The target is FliT from Shewanella, the flagellar biosynthesis chaperone for FliD. The site is a largely helical surface that mixes hydrophobic and polar side chains, and the binder is a nanobody of 116 residues.

Target sequence: MDTNLETTNAKIEDLLNQIEQTAAENDDSDKLVLLLLDSIRERQISIDSMINDAVDDTFAPSLSKQLKLTESFSRRASQIMSHRQNLLNLKRTHQRQVKVYQNIDANR

Starting nanobody: QVQLQESGGGLVQPGGSLRLSCAASGDISNSLILGWYRQSPGKQRELVAIINNNGGTKHVYSVKGRFTISRENAKNAWYLQMNSLKPEDTGVYYCHALFKDGSQSWGQGTQVTVSS

Backbone model:
Amino acid sequence: MDTNLETTNAKIEDLLNQIEQTAAENDDSDKLVLLLLDSIRERQISIDSMINDAVDDTFAPSLSKQLKLTESFSRRASQIMSHRQNLLNLKRTHQRQVKVYQNIDANR
Amino acid sequence: QVQLQESGGGLVQPGGSLRLSCAASGDISNSLILGWYRQSPGKQRELVAIINNNGGTKHVYSVKGRFTISRENAKNAWYLQMNSLKPEDTGVYYCHALFKDGSQSWGQGTQVTVSS
């Protein structure tokens, strides 16, 4: 079991929980989203290492587990971003938060 | 989101060959892992083979030596060459892409049936 990957998974779960329970206009929410993006990048690196380090077929069930988590994490992250965009549109009607979108974009 | 579409499935006799293709609607050079999975009736979807961005491949033991995954970044496509097919290879085959940004995409599946 890859301890670094499981630690990163737990960190992402915690960040998602905090963001889902924090008002989108709260300054702490923006910081949590940035941390989430960084943790997602860290996770992808750890998945690559797990695959490259595998010496037998154990990578297959491990990868399958990670892909199910990827689906869950991606769905929750997308919902967070959609909600935040909707709130910004409703309050300003015209202004987009381009900086937030750039930070959420996996291109960083 | 990148859309994926499989092709090349069909009915084939034991010992035969098929070549599956996965076409992506966008650039796959940003991939972390491209793969093929399969699901037999009544079973969970299982990994068959993966190929990383550097061309390194891994195949599960049950298909090693018979199946070969490959990729063509210029065509936004990857392939599964399936030789020496057996009835236990029967199932729906899905292509999959995991990207470096944490996103992933699945195809809708193509049926492979190996029967006499």

Residues are numbered sequentially along each chain, without an antibody numbering scheme. The nanobody's CDR1 lies near target Gln44 and Asp48, CDR2 covers Ile51, Phe59 and Leu63, and CDR3 reaches Leu67, Thr70 and Ser74, with framework residues alongside. All structures and changes in binding described here are computed, and none has been checked by measurement.

## Mutant 1: I33G and L98K

The replacements remove binder Ile33 in CDR1, which rests on target Ile51, and Leu98 in CDR3, which meets target Ile47 and Leu67. The mutant scores far below the starting design and has no reliable modelled pose. Glycine offers no side chain and lysine brings charge to a hydrophobic patch, so either could be responsible.

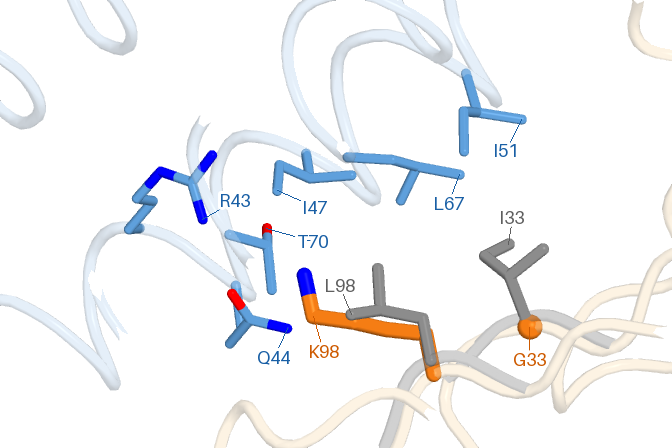
I33G and L98K are overlaid on the earlier pose near target Ile47, Ile51 and Leu67, with old side chains gray, new ones orange and target residues blue. These views use one predicted model apiece and draw its polar contacts as dashes; the discussion ignores those that don't recur across predictions.

## Mutant 2: G102H and S103H

In CDR3, Gly102 hydrogen-bonds through its backbone to target Ser74, which binder Ser103 only grazes. Two histidines here bring a large predicted loss. The complex cannot be modelled with confidence, perhaps because neighboring polar rings are hard to accommodate against the helix.

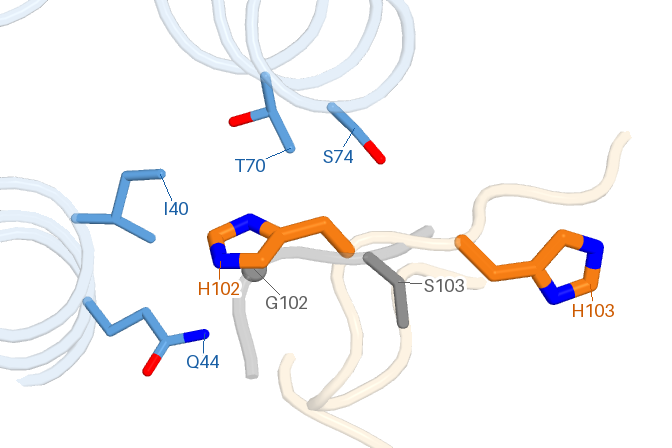
G102H and S103H are shown with target Ile40, Thr70 and Ser74.

## Mutant 3: L32F and I50R

Binder Leu32 in CDR1 lies against target Gln44 and Asp48, while Ile50 in CDR2 contacts target Ile51, Phe59 and Leu63. This mutant is expected to be a much weaker binder, and its placement is uncertain. Burying arginine in a hydrophobic cluster is a plausible cost, though the phenylalanine may contribute.

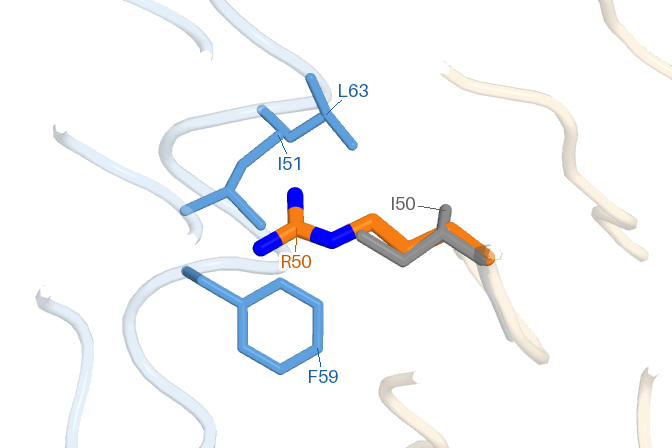
I50R is overlaid on the earlier pose beside target Ile51, Phe59 and Leu63.

## Mutant 4: L98T and F99M

These CDR3 replacements alter Leu98, next to target Ile47 and Leu67, and Phe99, whose backbone bonds to target Gln44. The result is a large predicted loss. Thr98 only skims the target, Met99 makes no lasting contact, and the backbone of binder Lys100 takes over the Gln44 bond. Framework Tyr37 and Trp106 also leave target Leu67, suggesting that poorer coverage of this leucine outweighs the new contacts in CDR2.

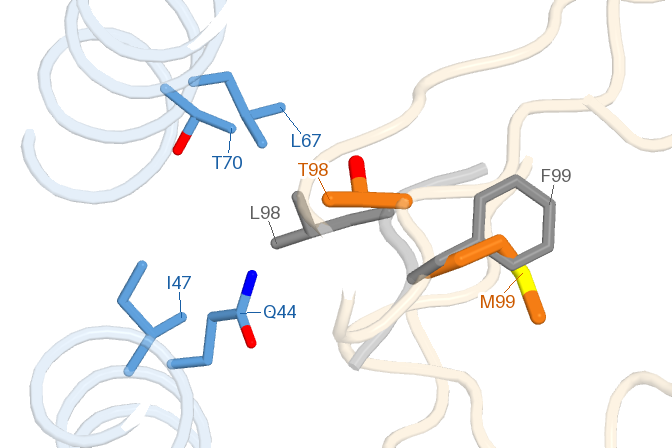
L98T and F99M are shown with target Gln44, Ile47 and Leu67.

## Mutant 5: I50T and K58S

Both CDR2 residues touch target Ile51 and Phe59, and binder Lys58 also hydrogen-bonds to the backbone of target Ala54. The mutant scores far below the starting design, with no dependable binding geometry. The smaller, polar side chains probably leave the hydrophobic cluster underfilled, and serine lacks lysine's reach.

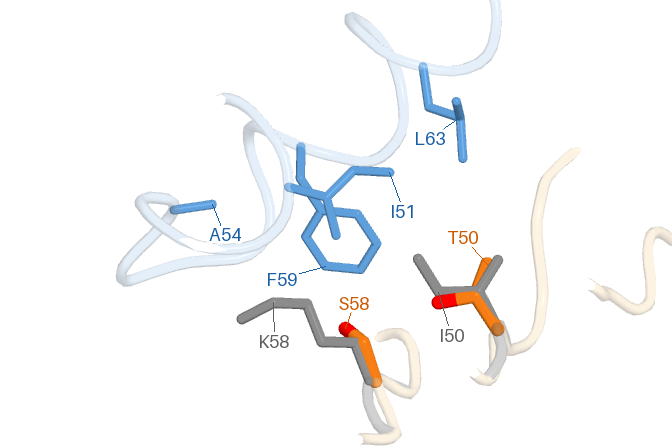
I50T and K58S are overlaid on the earlier pose near target Ile51, Ala54 and Phe59.

## Mutant 6: L32Y and Q104S

Binder Leu32 contacts target Gln44 and Asp48, and Gln104 in CDR3 bonds to the backbone of target Leu67 while leaning on Thr70. Predicted binding falls sharply, and no convincing pose emerges. Serine may be too short to keep the bond, or tyrosine too bulky for its place.

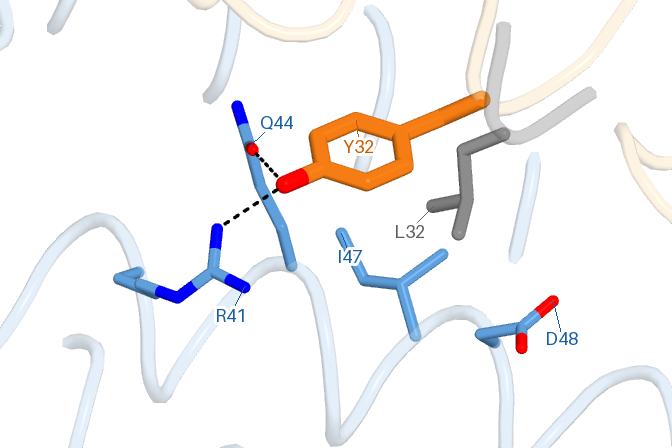
L32Y is shown with target Gln44, Ile47 and Asp48.

## Mutant 7: K58G and L98Y

Binder Lys58 extends across target Ile51 and Phe59 to Ala54, and binder Leu98 sits against target Ile47 and Leu67. A large predicted loss follows, leaving the docking unresolved. Glycine removes the side chain that reaches the target's loop, while tyrosine may fit poorly between aliphatic residues.

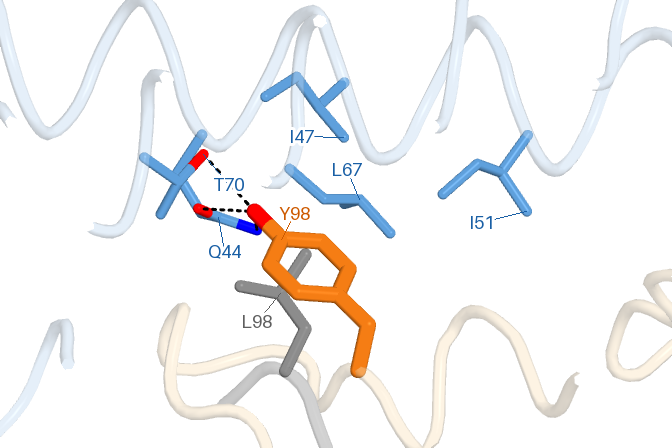
L98Y is shown with target Ile47, Ile51 and Leu67.

## Mutant 8: N52Y and F99I

Binder Asn52 in CDR2 brushes the target's own Asn52, and binder Phe99 contributes a backbone bond to target Gln44. The mutant is expected to bind far more weakly and cannot be placed reliably. Neither original side chain makes much contact, so the contacts do not explain the loss.

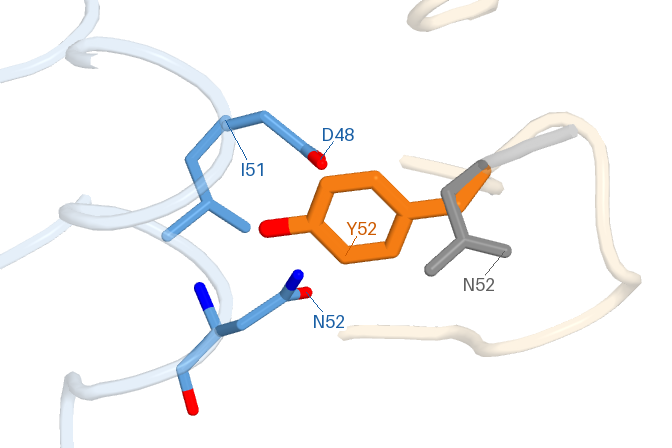
N52Y is overlaid on the earlier pose near target Asp48, Ile51 and Asn52.

## Mutant 9: L98R and S103G

In CDR3, Leu98 covers target Ile47 and Leu67, whereas Ser103 has only a glancing contact with target Ser74. This pair scores far below the starting design and yields no trustworthy pose. As with lysine, charge at binder position 98 may suit its hydrophobic neighbors poorly, and glycine could loosen the loop.

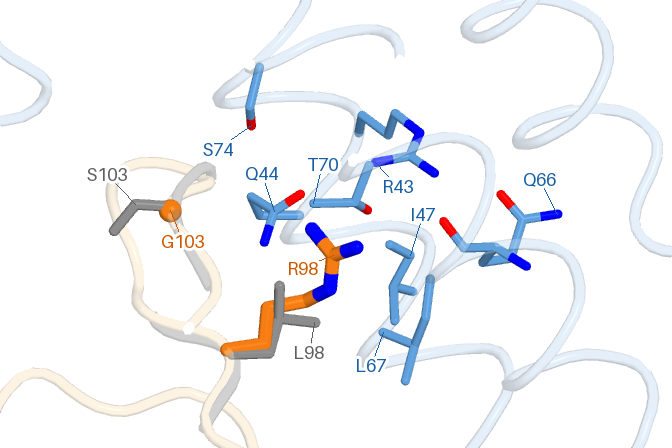
L98R and S103G are overlaid on the earlier pose near target Ile47, Leu67 and Ser74.

## Mutant 10: L32K and Q104W

The replacements affect binder Leu32, beside target Gln44 and Asp48, and binder Gln104, bonded to the backbone of target Leu67. The predicted loss is large and the arrangement of the complex uncertain. Lysine could in principle pair with Asp48, but any benefit is hidden, possibly because tryptophan cannot reproduce glutamine's bonding geometry.

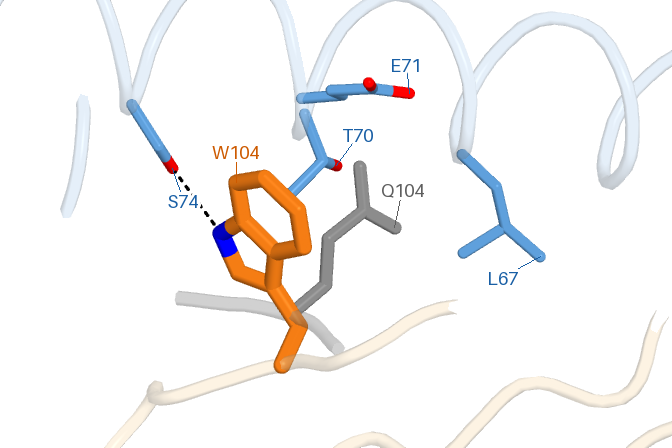
Q104W is shown with target Leu67, Thr70 and Glu71.

## Mutant 11: H96V and F99Y

In CDR3, His96 rests against target Leu67, and the backbone of Phe99 bonds to target Gln44. The mutant is expected to be a far weaker binder, without a well-defined pose. Valine may be too short to reach the leucine, although an effect of tyrosine on the loop cannot be excluded.

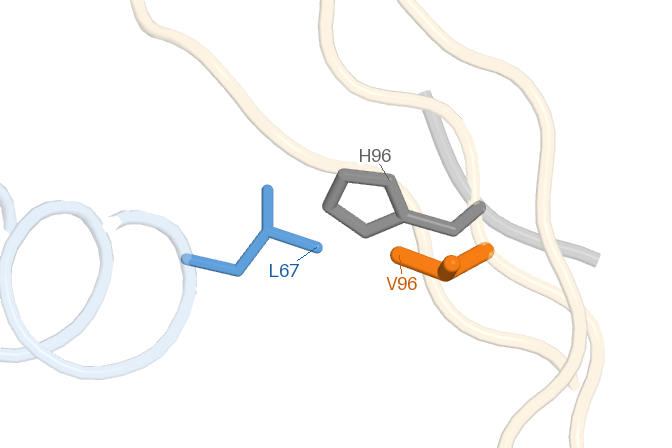
H96V is shown with target Leu67.

## Mutant 12: L32Y and K58Y

Tyrosines replace binder Leu32, which touches target Gln44 and Asp48, and binder Lys58, which touches target Ile51, Phe59 and Ala54. The mutant scores far below the starting design. Its pose shifts: Tyr32 keeps only Gln44, while Tyr58 meets target Ala60 and Leu63, bonding to the Ala60 backbone. Framework Leu47 moves from target Phe59 and Ala60 to Leu67. The new contacts apparently fail to repay those given up.

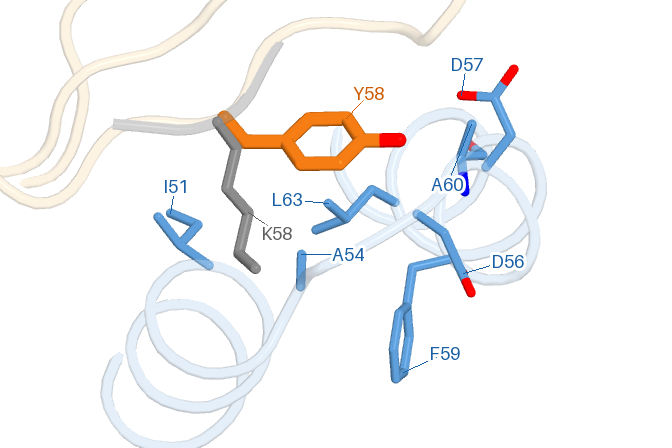
K58Y is shown near target Phe59, Ala60 and Leu63, with the old binder overlaid on the new pose.

## Mutant 13: K58V and D101L

Binder Lys58 bonds to the backbone of target Ala54, and Asp101 in CDR3 lightly touches target Ile40. Making both hydrophobic gives a large predicted loss and no credible pose. Valine's side chain cannot donate a hydrogen bond, which may matter more than anything leucine offers Ile40.

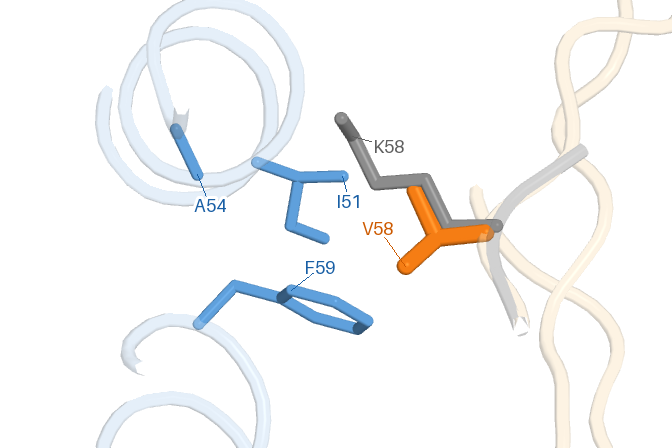
K58V is overlaid on the earlier pose near target Ile51, Ala54 and Phe59.

## Mutant 14: L32H and S103H

Histidines replace binder Leu32, against target Gln44 and Asp48, and binder Ser103, at the edge of target Ser74. The mutant is expected to be a stronger binder and becomes the best design so far, carrying both replacements forward.

His32 lies against target Gln44 and Ile47 and hydrogen-bonds to Asp48, while His103 still only grazes Ser74. Binder Lys58 gains a bond to the target Ile51 backbone, the Gln44 backbone bond passes from binder Phe99 to Lys100, and binder Ile33 and Tyr37 lose contacts. A ring that both packs and bonds plausibly suits the mixed surface facing His32, but neither replacement is tested alone. S103H also appears in mutant 2, which casts suspicion on G102H there.

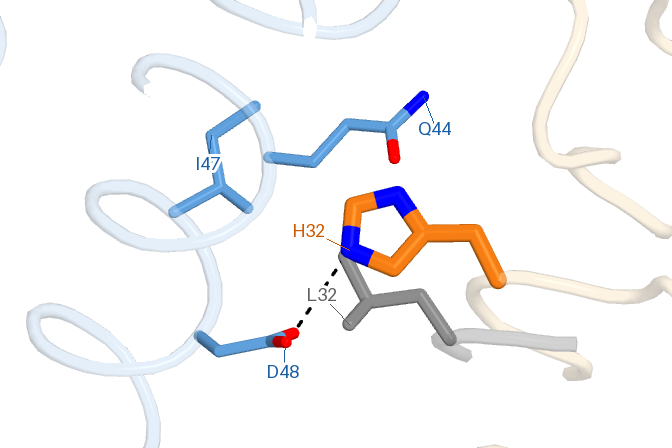
L32H is shown with target Gln44, Ile47 and Asp48.

## Mutant 15: H32N and L98A

Binder His32 now engages target Gln44, Ile47 and Asp48, and binder Leu98 contacts target Leu67. The mutant scores far below the best design so far. Asn32 bonds to Gln44 but gives up Ile47 and Asp48, Ala98 hardly reaches Leu67, and binder Lys100 loses its Gln44 bond. Both smaller side chains probably leave too little surface in contact.

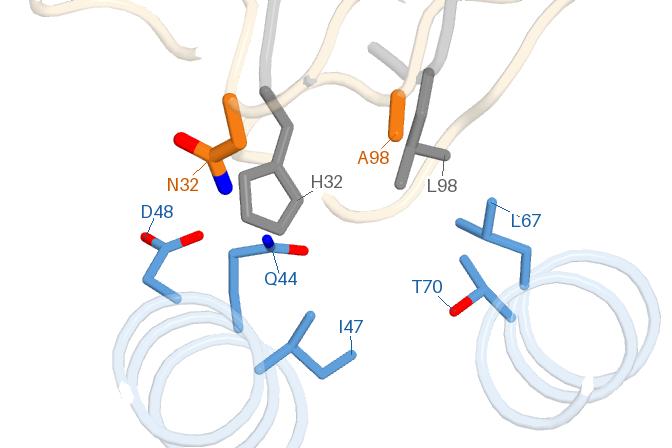
H32N and L98A are shown with target Gln44, Asp48 and Leu67.

## Mutant 16: K58R and G102I

Binder Lys58 bonds to the backbones of target Ile51 and Ala54 and lies along Phe59, while binder Gly102 only skims target Thr70 and Ser74. The pair gives a predicted gain, and this mutant, with all four accumulated replacements, becomes the best design so far.

Arg58 keeps those backbone bonds and the Phe59 contact and adds a bond to the target Asp56 backbone. Ile102 settles against target Ile40, Phe73 and Ser74, its backbone bonding to Ser74, although binder Leu98 loses target Leu67. Arginine's branched tip likely suits a run of backbone carbonyls, and isoleucine a hydrophobic patch that glycine leaves bare. Their separate contributions are unknown.

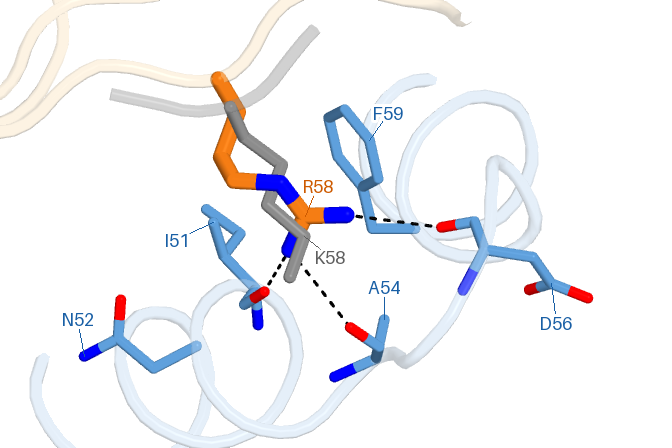
K58R is shown with target Ile51, Ala54, Asp56 and Phe59.

## Mutant 17: I33L and D101Q

Binder Ile33 now has only light contact with target Ile47, Ile51 and Leu63, as does binder Asp101 with target Gln44. These modest replacements bring a large predicted loss. Leu33 sits more firmly on Ile51 and Leu63, but Gln101 finds no steady partner. Binder His32 loses target Ile47, binder Ile50 loses target Phe59, and the Lys100 bond disappears, suggesting that a local improvement can unsettle its neighbors.

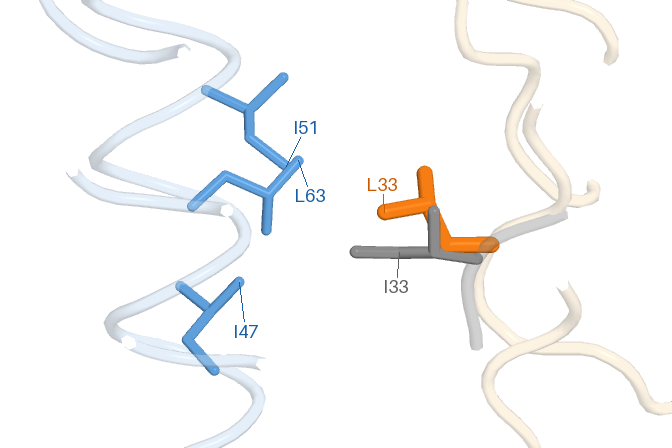
I33L is shown with target Ile47, Ile51 and Leu63.

## Mutant 18: H32N and K100Q

Binder His32 lies against target Gln44 and Ile47 and bonds to Asp48, and the backbone of binder Lys100 bonds to target Gln44. The mutant is expected to bind far more weakly than the best design so far. Asn32 retains only the Asp48 bond, Gln100 drifts from Gln44, and binder Arg58 trades target Asp56 for Asn52. Keeping the Asp48 bond is apparently insufficient, perhaps because asparagine lacks histidine's packing surface.

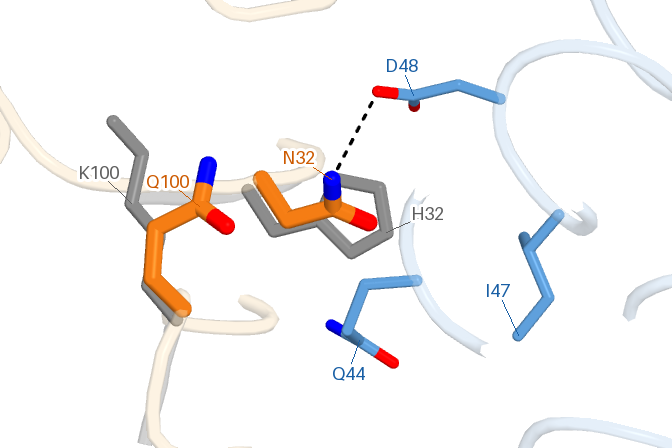
H32N and K100Q are shown with target Gln44, Ile47 and Asp48.

## Mutant 19: I50H and Q104R

Binder Ile50 nestles among target Ile51, Phe59 and Leu63, while binder Gln104 touches target Thr70 and bonds to the Leu67 backbone. The mutant scores far below the best design so far, and its pose is undetermined. A polar ring probably suits the hydrophobic cluster poorly, and arginine may overshoot glutamine's bonding position.

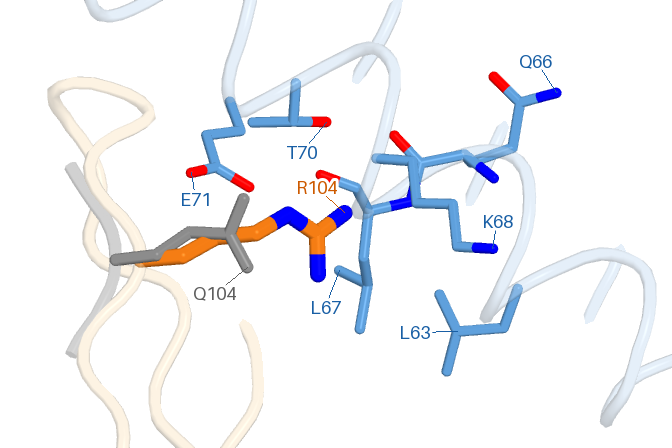
Q104R is overlaid on the earlier pose near target Leu67, Thr70 and Glu71.

## What the target wants

The best design overall is mutant 16, which carries L32H, K58R, G102I and S103H. It is expected to be a much stronger binder than the starting nanobody, and its interface is modelled with confidence.

Final nanobody: QVQLQESGGGLVQPGGSLRLSCAASGDISNSHILGWYRQSPGKQRELVAIINNNGGTRHVYSVKGRFTISRENAKNAWYLQMNSLKPEDTGVYYCHALFKDIHQSWGQGTQVTVSS

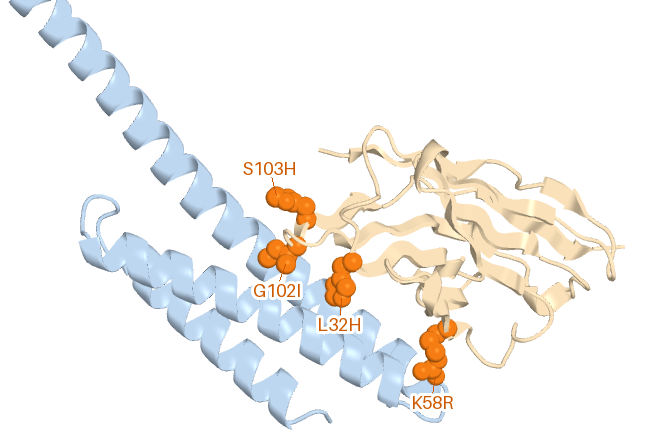
The whole final complex is shown with the target pale blue, the binder pale orange and the side chains that differ from the start as orange spheres.

Because replacements always come in pairs, preferences at single positions remain inferences. The predictions favor aliphatic side chains on the target's hydrophobic patches: binder Ile50 against Ile51, Phe59 and Leu63, and binder Ile102 against Ile40 and Phe73. Framework Leu47 covers target Phe59 and Ala60, framework Val60 and Tyr61 meet target Asp57, and binder His96 rests on target Leu67.

Around these patches, the predictions favor polar side chains of suitable reach. Binder His32 combines packing with a bond to target Asp48, Arg58 supplies a long donor for the target backbone from Ile51 to Asp56, and Gln104 bonds to the target Leu67 backbone. In the final model, binder His103 also bonds to target Ser78, and the Lys100 backbone to target Gln44.

On the binder, the predictions argue against polar or charged residues at position 50, short side chains or tyrosine at 58, and phenylalanine, tyrosine, lysine or asparagine at 32. They also favor leaving Gln104 and Leu98 alone: every mutant that changes either shows a large predicted loss, even though Leu98 is not among the main contacts of the final design.